# Antibody mutations against ubiquitin-40S ribosomal protein S31

The target is ubiquitin-40S ribosomal protein S31 from Anaeramoeba flamelloides, or possibly one domain of it.

Target sequence: MKIYIITERARTITLEVADSTEIMHIKLQIMINEGTPIELQKIVFNEEELEENRTLKSYNIVNESTLYLFRLERQVGEADMTDERKVFETFENL

Starting antibody Fv: VH: QVQLQQSGPELVRPGVSVKISCKGSGYTSKYELTHWVKQSHAESLEWIGVILDDDGLSNYNQKFKDKATMTVDISSSTAYLELARLTSEDSAIYYCARRLYGTITLAYWGQGTLVTVSS VL: DIVMTQTPKFLLVSAGDKVTITCKASQSIDDDLTWYQQKPGQSPKLLIYYASTRYAGVPDRFTGSGYGTDFTFTISTVQAEDLAVYFCQQTYELPLTFGGGTKVEIK

Structure prediction before any mutation:
Amino acid sequence: MKIYIITERARTITLEVADSTEIMHIKLQIMINEGTPIELQKIVFNEEELEENRTLKSYNIVNESTLYLFRLERQVGEADMTDERKVFETFENL
Amino acid sequence: QVQLQQSGPELVRPGVSVKISCKGSGYTSKYELTHWVKQSHAESLEWIGVILDDDGLSNYNQKFKDKATMTVDISSSTAYLELARLTSEDSAIYYCARRLYGTITLAYWGQGTLVTVSS
Amino acid sequence: DIVMTQTPKFLLVSAGDKVTITCKASQSIDDDLTWYQQKPGQSPKLLIYYASTRYAGVPDRFTGSGYGTDFTFTISTVQAEDLAVYFCQQTYELPLTFGGGTKVEIK
Repeated sequence: MKIYIITERARTITLEVADSTEIMHIKLQIMINEGTPIELQKIVFNEEELEENRTLKSYNIVNESTLYLFRLERQVGEADMTDERKVFETFENL
Repeated sequence: QVQLQQSGPELVRPGVSVKISCKGSGYTSKYELTHWVKQSHAESLEWIGVILDDDGLSNYNQKFKDKATMTVDISSSTAYLELARLTSEDSAIYYCARRLYGTITLAYWGQGTLVTVSS
Repeated sequence: DIVMTQTPKFLLVSAGDKVTITCKASQSIDDDLTWYQQKPGQSPKLLIYYASTRYAGVPDRFTGSGYGTDFTFTISTVQAEDLAVYFCQQTYELPLTFGGGTKVEIK
């Protein structure tokens, strides 16, 4: 089925998908098309922000549905919390 | 921990093709992206492209569109880079890399594959 | 494509010196700027992402700052093991692009 992604730059991206396709895969297709990092993508359908691990079917997204893409800005200071989640990753010889 | 193991060095003649492998292990996300990067000299890093391990959806740097072909084998967790019609300008170290989960930042790098095109 | 202009190309310093490297983007990239270290014979290693976030295990002497087009990377007290080439990279859009690198040598 086809879905349309309208970006903030007024561009329309057309994606070929299945109703079982997860929102994460939609974000990956957008990143590959636009370069927008996944973490900065906000996708909205019917005024609801879509969660990455859900399917298009779970949101009642059907053929010819239109979704909206917004590029988020990262706030200064959030980086410290991200580092805590990765505390077990190390560089050899640093 | 994510580990990327690349195939060994290649010494080849001009005009042939070479295929480099990159096998991943350790922590992986449900959707893995493999990036490829060329290093011609110590000061020259160039992004070749990205490929999605799931269905092979890809984006190439336009500079490499006619030189490079990226493929994936999901069953073996292996990504491939094929370089066609090699010339001396293709002599370089080629890296595979994977993103930090939730970002496009390249955190995990293979050891590199040296390709030498003899004159 | 977004051009990353990295300066200087070469630094020769003494252990204990402060190292400052700059990277300028041809357009705003917000904070989508990454710094790598590449020691001789090694792969690039992630040091800093989002302009200022240290990756896990990266020592405090490595810092980054900036937003928009102008970015700075600093080693507060350089050590002998910091001999490497340092690269910036933008992650704002495809194609991903790198700075030209800065070779840091220790006297």

At the start, the heavy chain lies along a target helix bearing His25, Leu28, Met31 and Ile32, while the light chain reaches Glu39, Arg71 and Arg74. Antibody residues carry H: (heavy) or L: (light) and are numbered sequentially along each chain; target residues have no prefix. Every structure and outcome here is computed, with no laboratory measurement behind it.

## CDR-H2 and CDR-H3

Problem 1. With aspartate in place of H:Leu52 in CDR-H2, would the binder be predicted to hold the target more firmly?

Solution. No, less firmly. The leucine rests against His25, whereas the mutant cannot be placed reliably. A short, charged side chain probably suits this largely nonpolar helix face poorly.

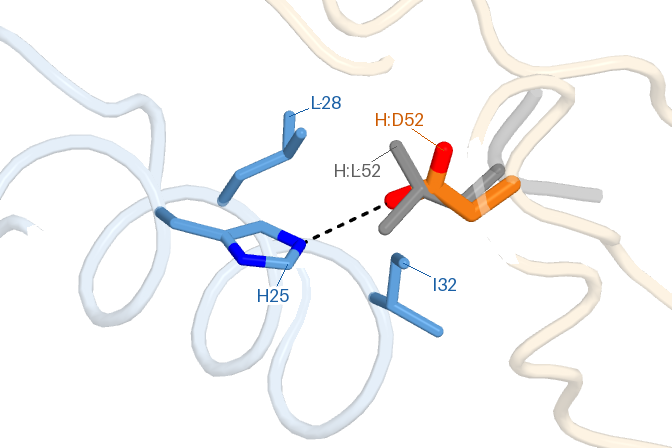
Aspartate in place of H:Leu52 near His25, Leu28 and Ile32, with the old side chain gray, the new orange and target residues blue. Dashes in these pictures mark polar contacts in a single prediction; the discussion ignores those that don't recur across predictions.

Problem 2. Is a mutant with phenylalanine in place of H:Tyr108, in CDR-H3, predicted to out-bind the best design so far?

Solution. No, a tie is predicted. Tyrosine only grazes Glu89 and phenylalanine makes no lasting contact, so the hydroxyl seems dispensable.

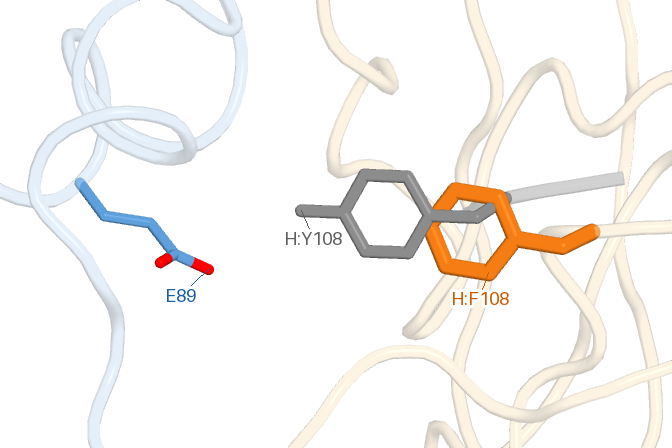
Phenylalanine in place of H:Tyr108, with Glu89.

Problem 3. Classify the predicted result of asparagine in place of H:Ile104, in CDR-H3: stronger binder, weaker binder or no change?

Solution. A stronger binder, by prediction. Isoleucine lies against Met31 and Pro37; asparagine instead hydrogen-bonds to the backbone of Gly35, in a loop that may welcome a polar partner. The binder shifts, bringing H:Leu52 onto Leu28 and H:Arg99 against Met31 and into a salt bridge with Glu39. H:Lys30 and H:Tyr31 release Glu22, and the tyrosine leaves His25. This mutation is carried forward.

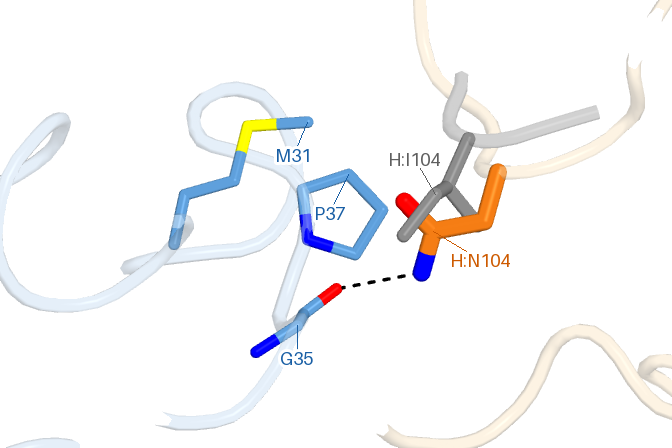
Asparagine in place of H:Ile104 near Met31, Gly35 and Pro37, with the old binder laid onto the new pose.

Problem 4. True or false: in this new background, aspartate in place of H:Leu52 weakens predicted binding.

Solution. True, predicted binding is far weaker. The leucine now meets Leu28, and aspartate again leaves the pose uncertain. Burying a carboxylate against a hydrocarbon side chain is probably costly.

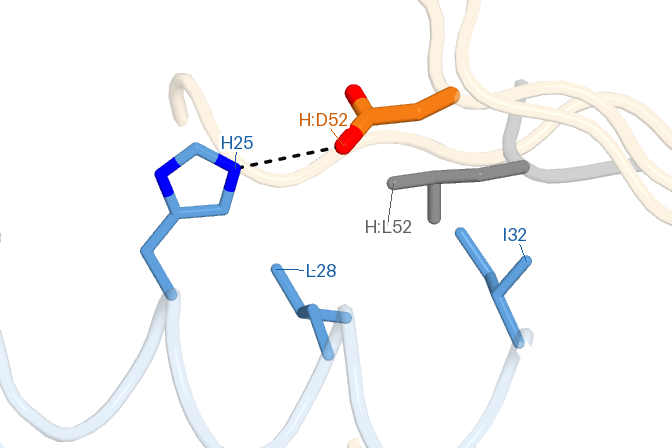
Aspartate in place of H:Leu52, with His25, Leu28 and Ile32.

## The helix face and the light-chain framework

Problem 5. A mutant has lysine in place of H:Leu33 (CDR-H1), glutamate in place of H:Asp55 and phenylalanine in place of H:Tyr101. Is it or the best design so far predicted to bind more strongly?

Solution. The best design so far, by a wide predicted margin. There, H:Leu33 covers Met31 and Ile32, H:Asp55 brushes His25, and H:Tyr101 leans on Glu39 and hydrogen-bonds to Arg85. The mutant has no dependable pose. A buried lysine or the missing hydroxyl could be responsible, but neither is tested alone.

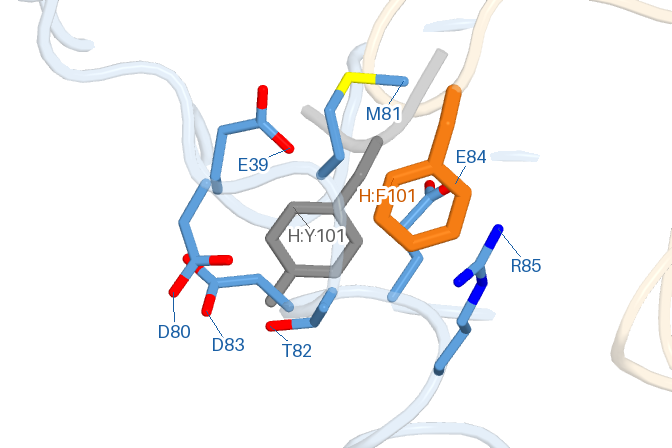
Phenylalanine in place of H:Tyr101, with Glu39 and the stretch from Asp80 to Arg85.

Problem 6. What is the expected effect of isoleucine in place of H:Leu57, in CDR-H2?

Solution. It is expected to diminish binding. Both side chains touch Gln29 and Ile32, but the binder moves. It regains its Glu22 and His25 contacts while H:Leu52 leaves Leu28 and both H:Arg99 and H:Tyr101 leave Glu39. Branching nearer the backbone may alter how the loop sits on the helix.

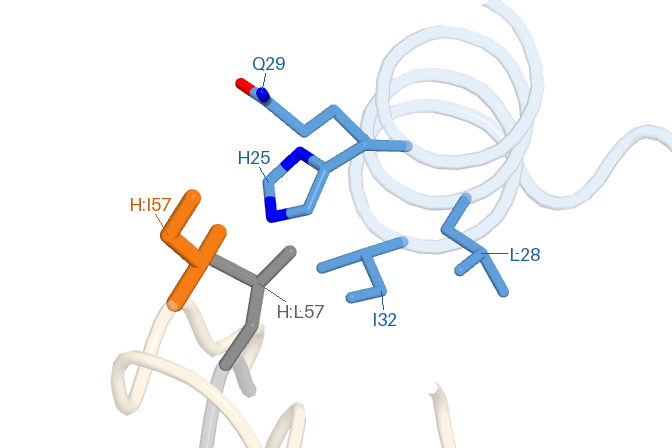
Isoleucine in place of H:Leu57, with His25, Leu28, Gln29 and Ile32.

Problem 7. With phenylalanine in place of the framework residue L:Tyr49, would the predicted hold be firmer?

Solution. No, it would be looser. Tyrosine just skims Glu78 and Met81, and phenylalanine has no persistent partner, which explains little. The pose changes, however: H:Tyr31 returns to His25, and the same Leu28 and Glu39 contacts disappear as in the previous mutant.

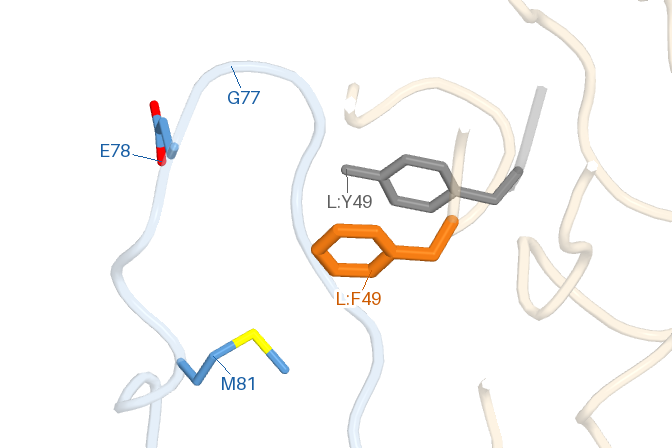
Phenylalanine in place of L:Tyr49, with Gly77, Glu78 and Met81.

Problem 8. Is a mutant with asparagine in place of H:Tyr31, lysine in place of H:Leu33 and valine in place of H:Leu57 expected to out-bind the best design so far?

Solution. No, it is predicted to fall far short. The original residues cover Met24, Leu28, Gln29, Met31 and Ile32, and their replacements yield no trustworthy pose. Losing nonpolar coverage while adding charge is a plausible cause. H:Lys33 recurs from Problem 5, which makes it suspect without isolating it.

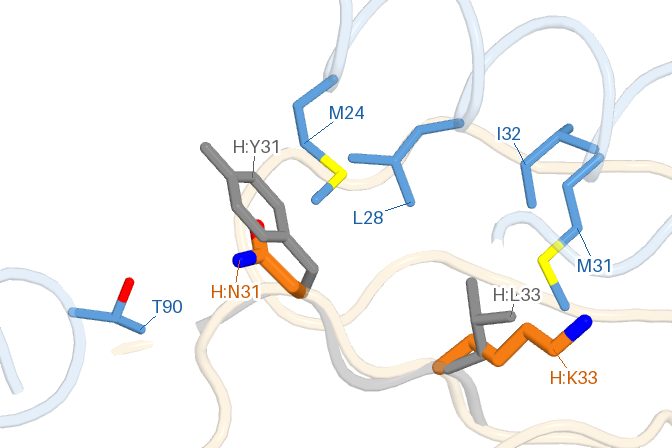
Asparagine in place of H:Tyr31 and lysine in place of H:Leu33, laid onto the earlier pose near Met24, Leu28, Met31 and Ile32.

## The loops around the helix ends

Problem 9. Classify the predicted result of tyrosine in place of H:Ser29, threonine in place of H:Ser58 and lysine in place of H:Asn104, together: stronger, weaker or no change?

Solution. No change is predicted. Position H:29 stays clear of the target and H:58 still grazes Ile32. Lysine trades the Gly35 hydrogen bond for packing and a backbone hydrogen bond at Glu34, but approaches the like-charged Arg11. As the binder shifts, H:Tyr31 exchanges Met24 for Met31 and Ile38, H:Leu57 reaches His25, and H:Asn59 releases Ile32. Gains and losses may cancel.

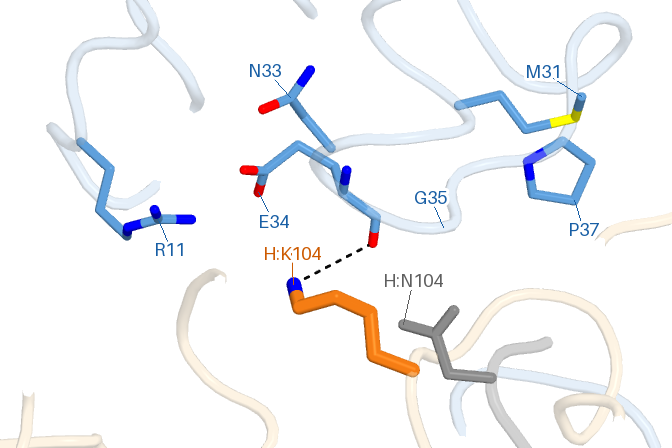
Lysine in place of H:Asn104, with Arg11, Glu34, Gly35 and their neighbors.

Problem 10. True or false: combining proline in place of H:Ser29, leucine in place of H:Asp53 and tyrosine in place of H:Asp55 weakens predicted binding.

Solution. False, predicted binding strengthens. Where H:Asp55 hardly reaches His25, tyrosine lies against both His25 and Leu28. Proline newly brushes Glu84, while H:53 remains out of contact. The pose shifts, parting H:Val50 from Ile32 and H:Arg99 from Met31. The ring is a likely contributor, though this mutant cannot apportion credit. All three mutations are kept.

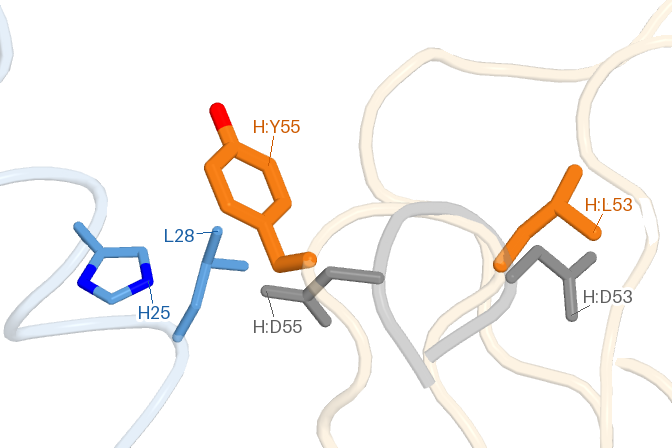
Tyrosine in place of H:Asp55 and leucine in place of H:Asp53, with His25 and Leu28.

Problem 11. Which is predicted to bind more strongly, the best design so far or a mutant with glutamine in place of H:Asn104 and tryptophan in place of L:Asp30 (CDR-L1)?

Solution. The mutant appears stronger in the prediction. The longer glutamine keeps the Gly35 hydrogen bond and also nestles against that residue. The binder resettles, and the backbone of L:Leu94 hydrogen-bonds to that of Glu34. Neither residue at L:30 holds a steady contact, but an indirect effect remains possible. Both mutations are carried forward.

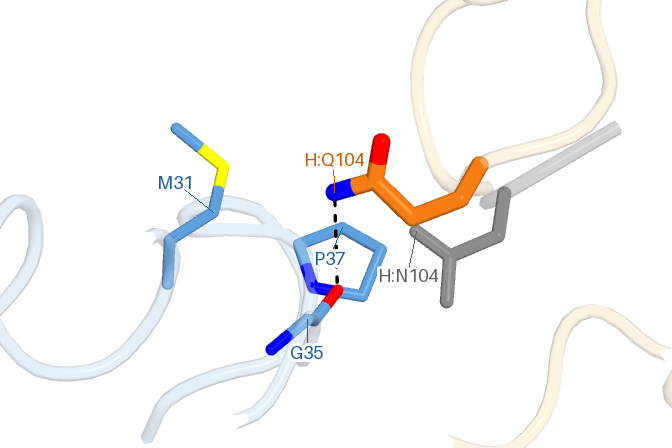
Glutamine in place of H:Asn104, with Met31, Gly35 and Pro37.

Problem 12. What is the expected effect of tryptophan in place of L:Tyr50, in CDR-L2?

Solution. Essentially none is expected. Despite a shift in pose, either ring lies against Arg74, so the larger one apparently adds little.

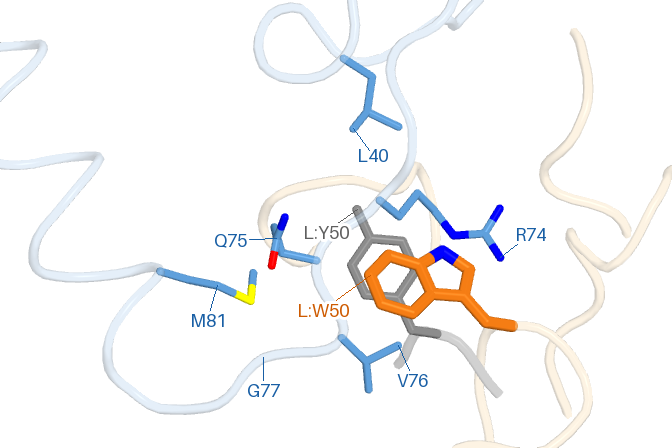
Tryptophan in place of L:Tyr50, with Leu40, Arg74, Val76 and Met81.

## Side chains facing Leu28 and Glu39

Problem 13. With phenylalanine in place of H:Leu33 and tyrosine in place of H:Leu52, would the predicted hold be firmer?

Solution. No, it would be less firm. Phenylalanine extends the Met31 contact to Leu28 and Ile32, tyrosine keeps Leu28, and H:Arg99 regains Met31 as the pose moves. The added contacts do not explain the decline; perhaps the neighboring rings crowd the helix.

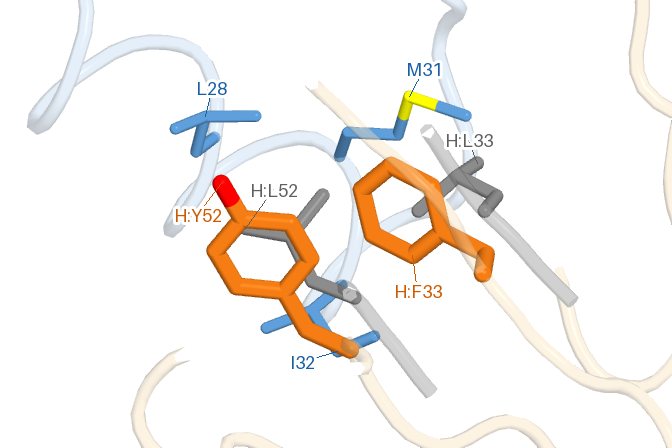
Phenylalanine in place of H:Leu33 and tyrosine in place of H:Leu52, with Leu28, Met31 and Ile32.

Problem 14. Is a mutant with valine in place of H:Tyr55 predicted to out-bind the best design so far?

Solution. No, it falls far short in the prediction. Valine loses the ring's contacts with His25 and Leu28, and the shifted binder loses the bond between L:Leu94 and Glu34. This single mutation shows that the tyrosine matters here, probably for its reach, since the short aspartate also scarcely met the helix.

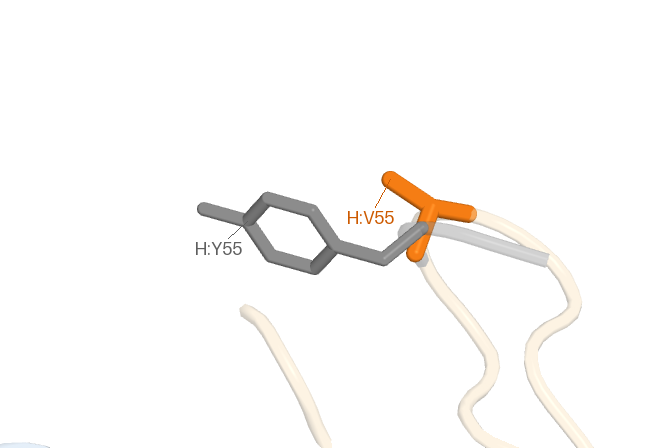
Valine in place of H:Tyr55, with the old binder laid onto the new pose and no target residue near enough to draw.

Problem 15. Classify the predicted result of alanine in place of H:Val50, tyrosine in place of H:Leu52 and arginine in place of H:Tyr101, together: stronger, weaker or no change?

Solution. No predicted change. Alanine, like valine, only skims Ile32. H:Tyr52 keeps Leu28, hydrogen-bonds to its backbone and adds Met31 and Ile32. Arginine forms a salt bridge with Glu39 but gives up Met81 and Arg85. In the adjusted pose, H:Arg99 replaces H:Leu33 against Met31, and H:Leu57 leaves Leu28. A ring at H:52 is therefore tolerable in some surroundings.

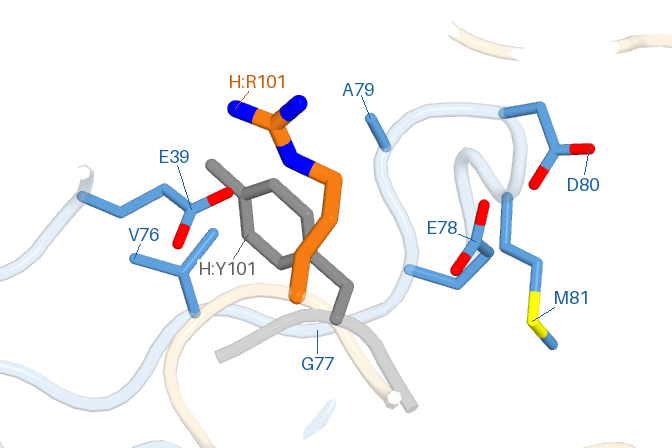
Arginine in place of H:Tyr101, with Glu39 and the stretch from Val76 to Met81.

Problem 16. True or false: glutamate in place of H:Tyr31, in CDR-H1, weakens predicted binding.

Solution. False, predicted binding barely shifts. Glutamate retains Ile38 but loses Met24 and Leu28. The binder moves so that H:Leu52 gains Ile32, which may compensate.

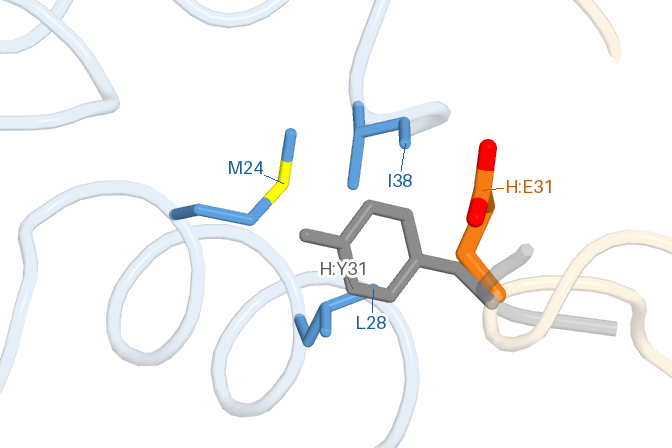
Glutamate in place of H:Tyr31, with Met24, Leu28 and Ile38.

Problem 17. Which is predicted to bind more strongly, the best design so far or a mutant with only arginine in place of H:Tyr101?

Solution. Neither; the predictions look equivalent. The pose shifts and arginine stays against Glu39, where its new salt bridge seems to offset the lost packing with Met81 and Arg85.

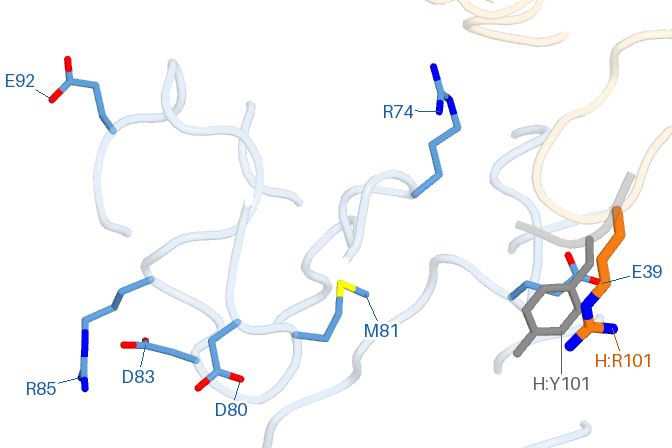
Arginine in place of H:Tyr101, with Glu39, Met81, Arg85 and nearby residues.

## What this target wants

The best design overall is the mutant of Problem 11, carrying H:Pro29, H:Leu53, H:Tyr55, H:Gln104 and L:Trp30. It is predicted to bind far better than the starting antibody, with moderate confidence in the interface.

Final sequence: VH: QVQLQQSGPELVRPGVSVKISCKGSGYTPKYELTHWVKQSHAESLEWIGVILLDYGLSNYNQKFKDKATMTVDISSSTAYLELARLTSEDSAIYYCARRLYGTQTLAYWGQGTLVTVSS VL: DIVMTQTPKFLLVSAGDKVTITCKASQSIWDDLTWYQQKPGQSPKLLIYYASTRYAGVPDRFTGSGYGTDFTFTISTVQAEDLAVYFCQQTYELPLTFGGGTKVEIK

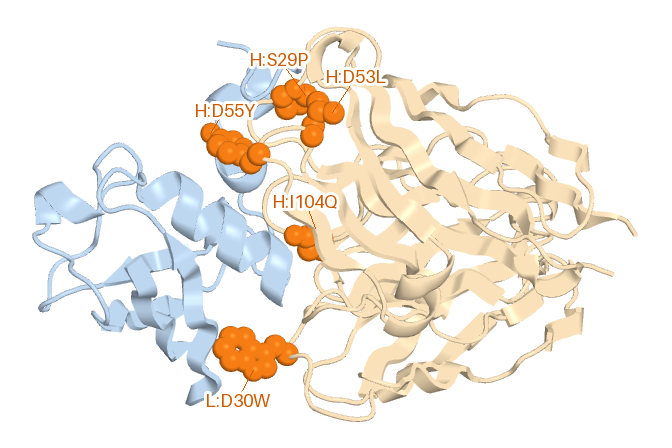
The final complex, with the target pale blue, the binder pale orange and side chains that differ from the start as orange spheres.

The predictions favor close nonpolar coverage of the target helix: leucines at H:33, H:52 and H:57 over Leu28, Met31 and Ile32, and tyrosine at H:55 reaching His25 and Leu28. Beyond the helix, they favor an amide at H:104 that hydrogen-bonds to the Gly35 backbone.

Polar contacts surround this core in the final model. H:Asn59 bonds to the backbone of Ile32 and Asn33, H:Arg99 pairs with Glu39, L:Asp32 with Arg71, and L:Glu93 with Arg9 and Arg11, though none of these positions is mutated. There is latitude for tyrosine or glutamate at H:31, tyrosine or arginine at H:101, and tyrosine or tryptophan at L:50.

The predictions disfavor aspartate at H:52, valine at H:55, isoleucine at H:57, phenylalanine at L:49, paired rings at H:33 and H:52, and both combinations containing lysine at H:33. Even conservative mutations can be costly when the shifted binder loses contacts at Leu28 and Glu39.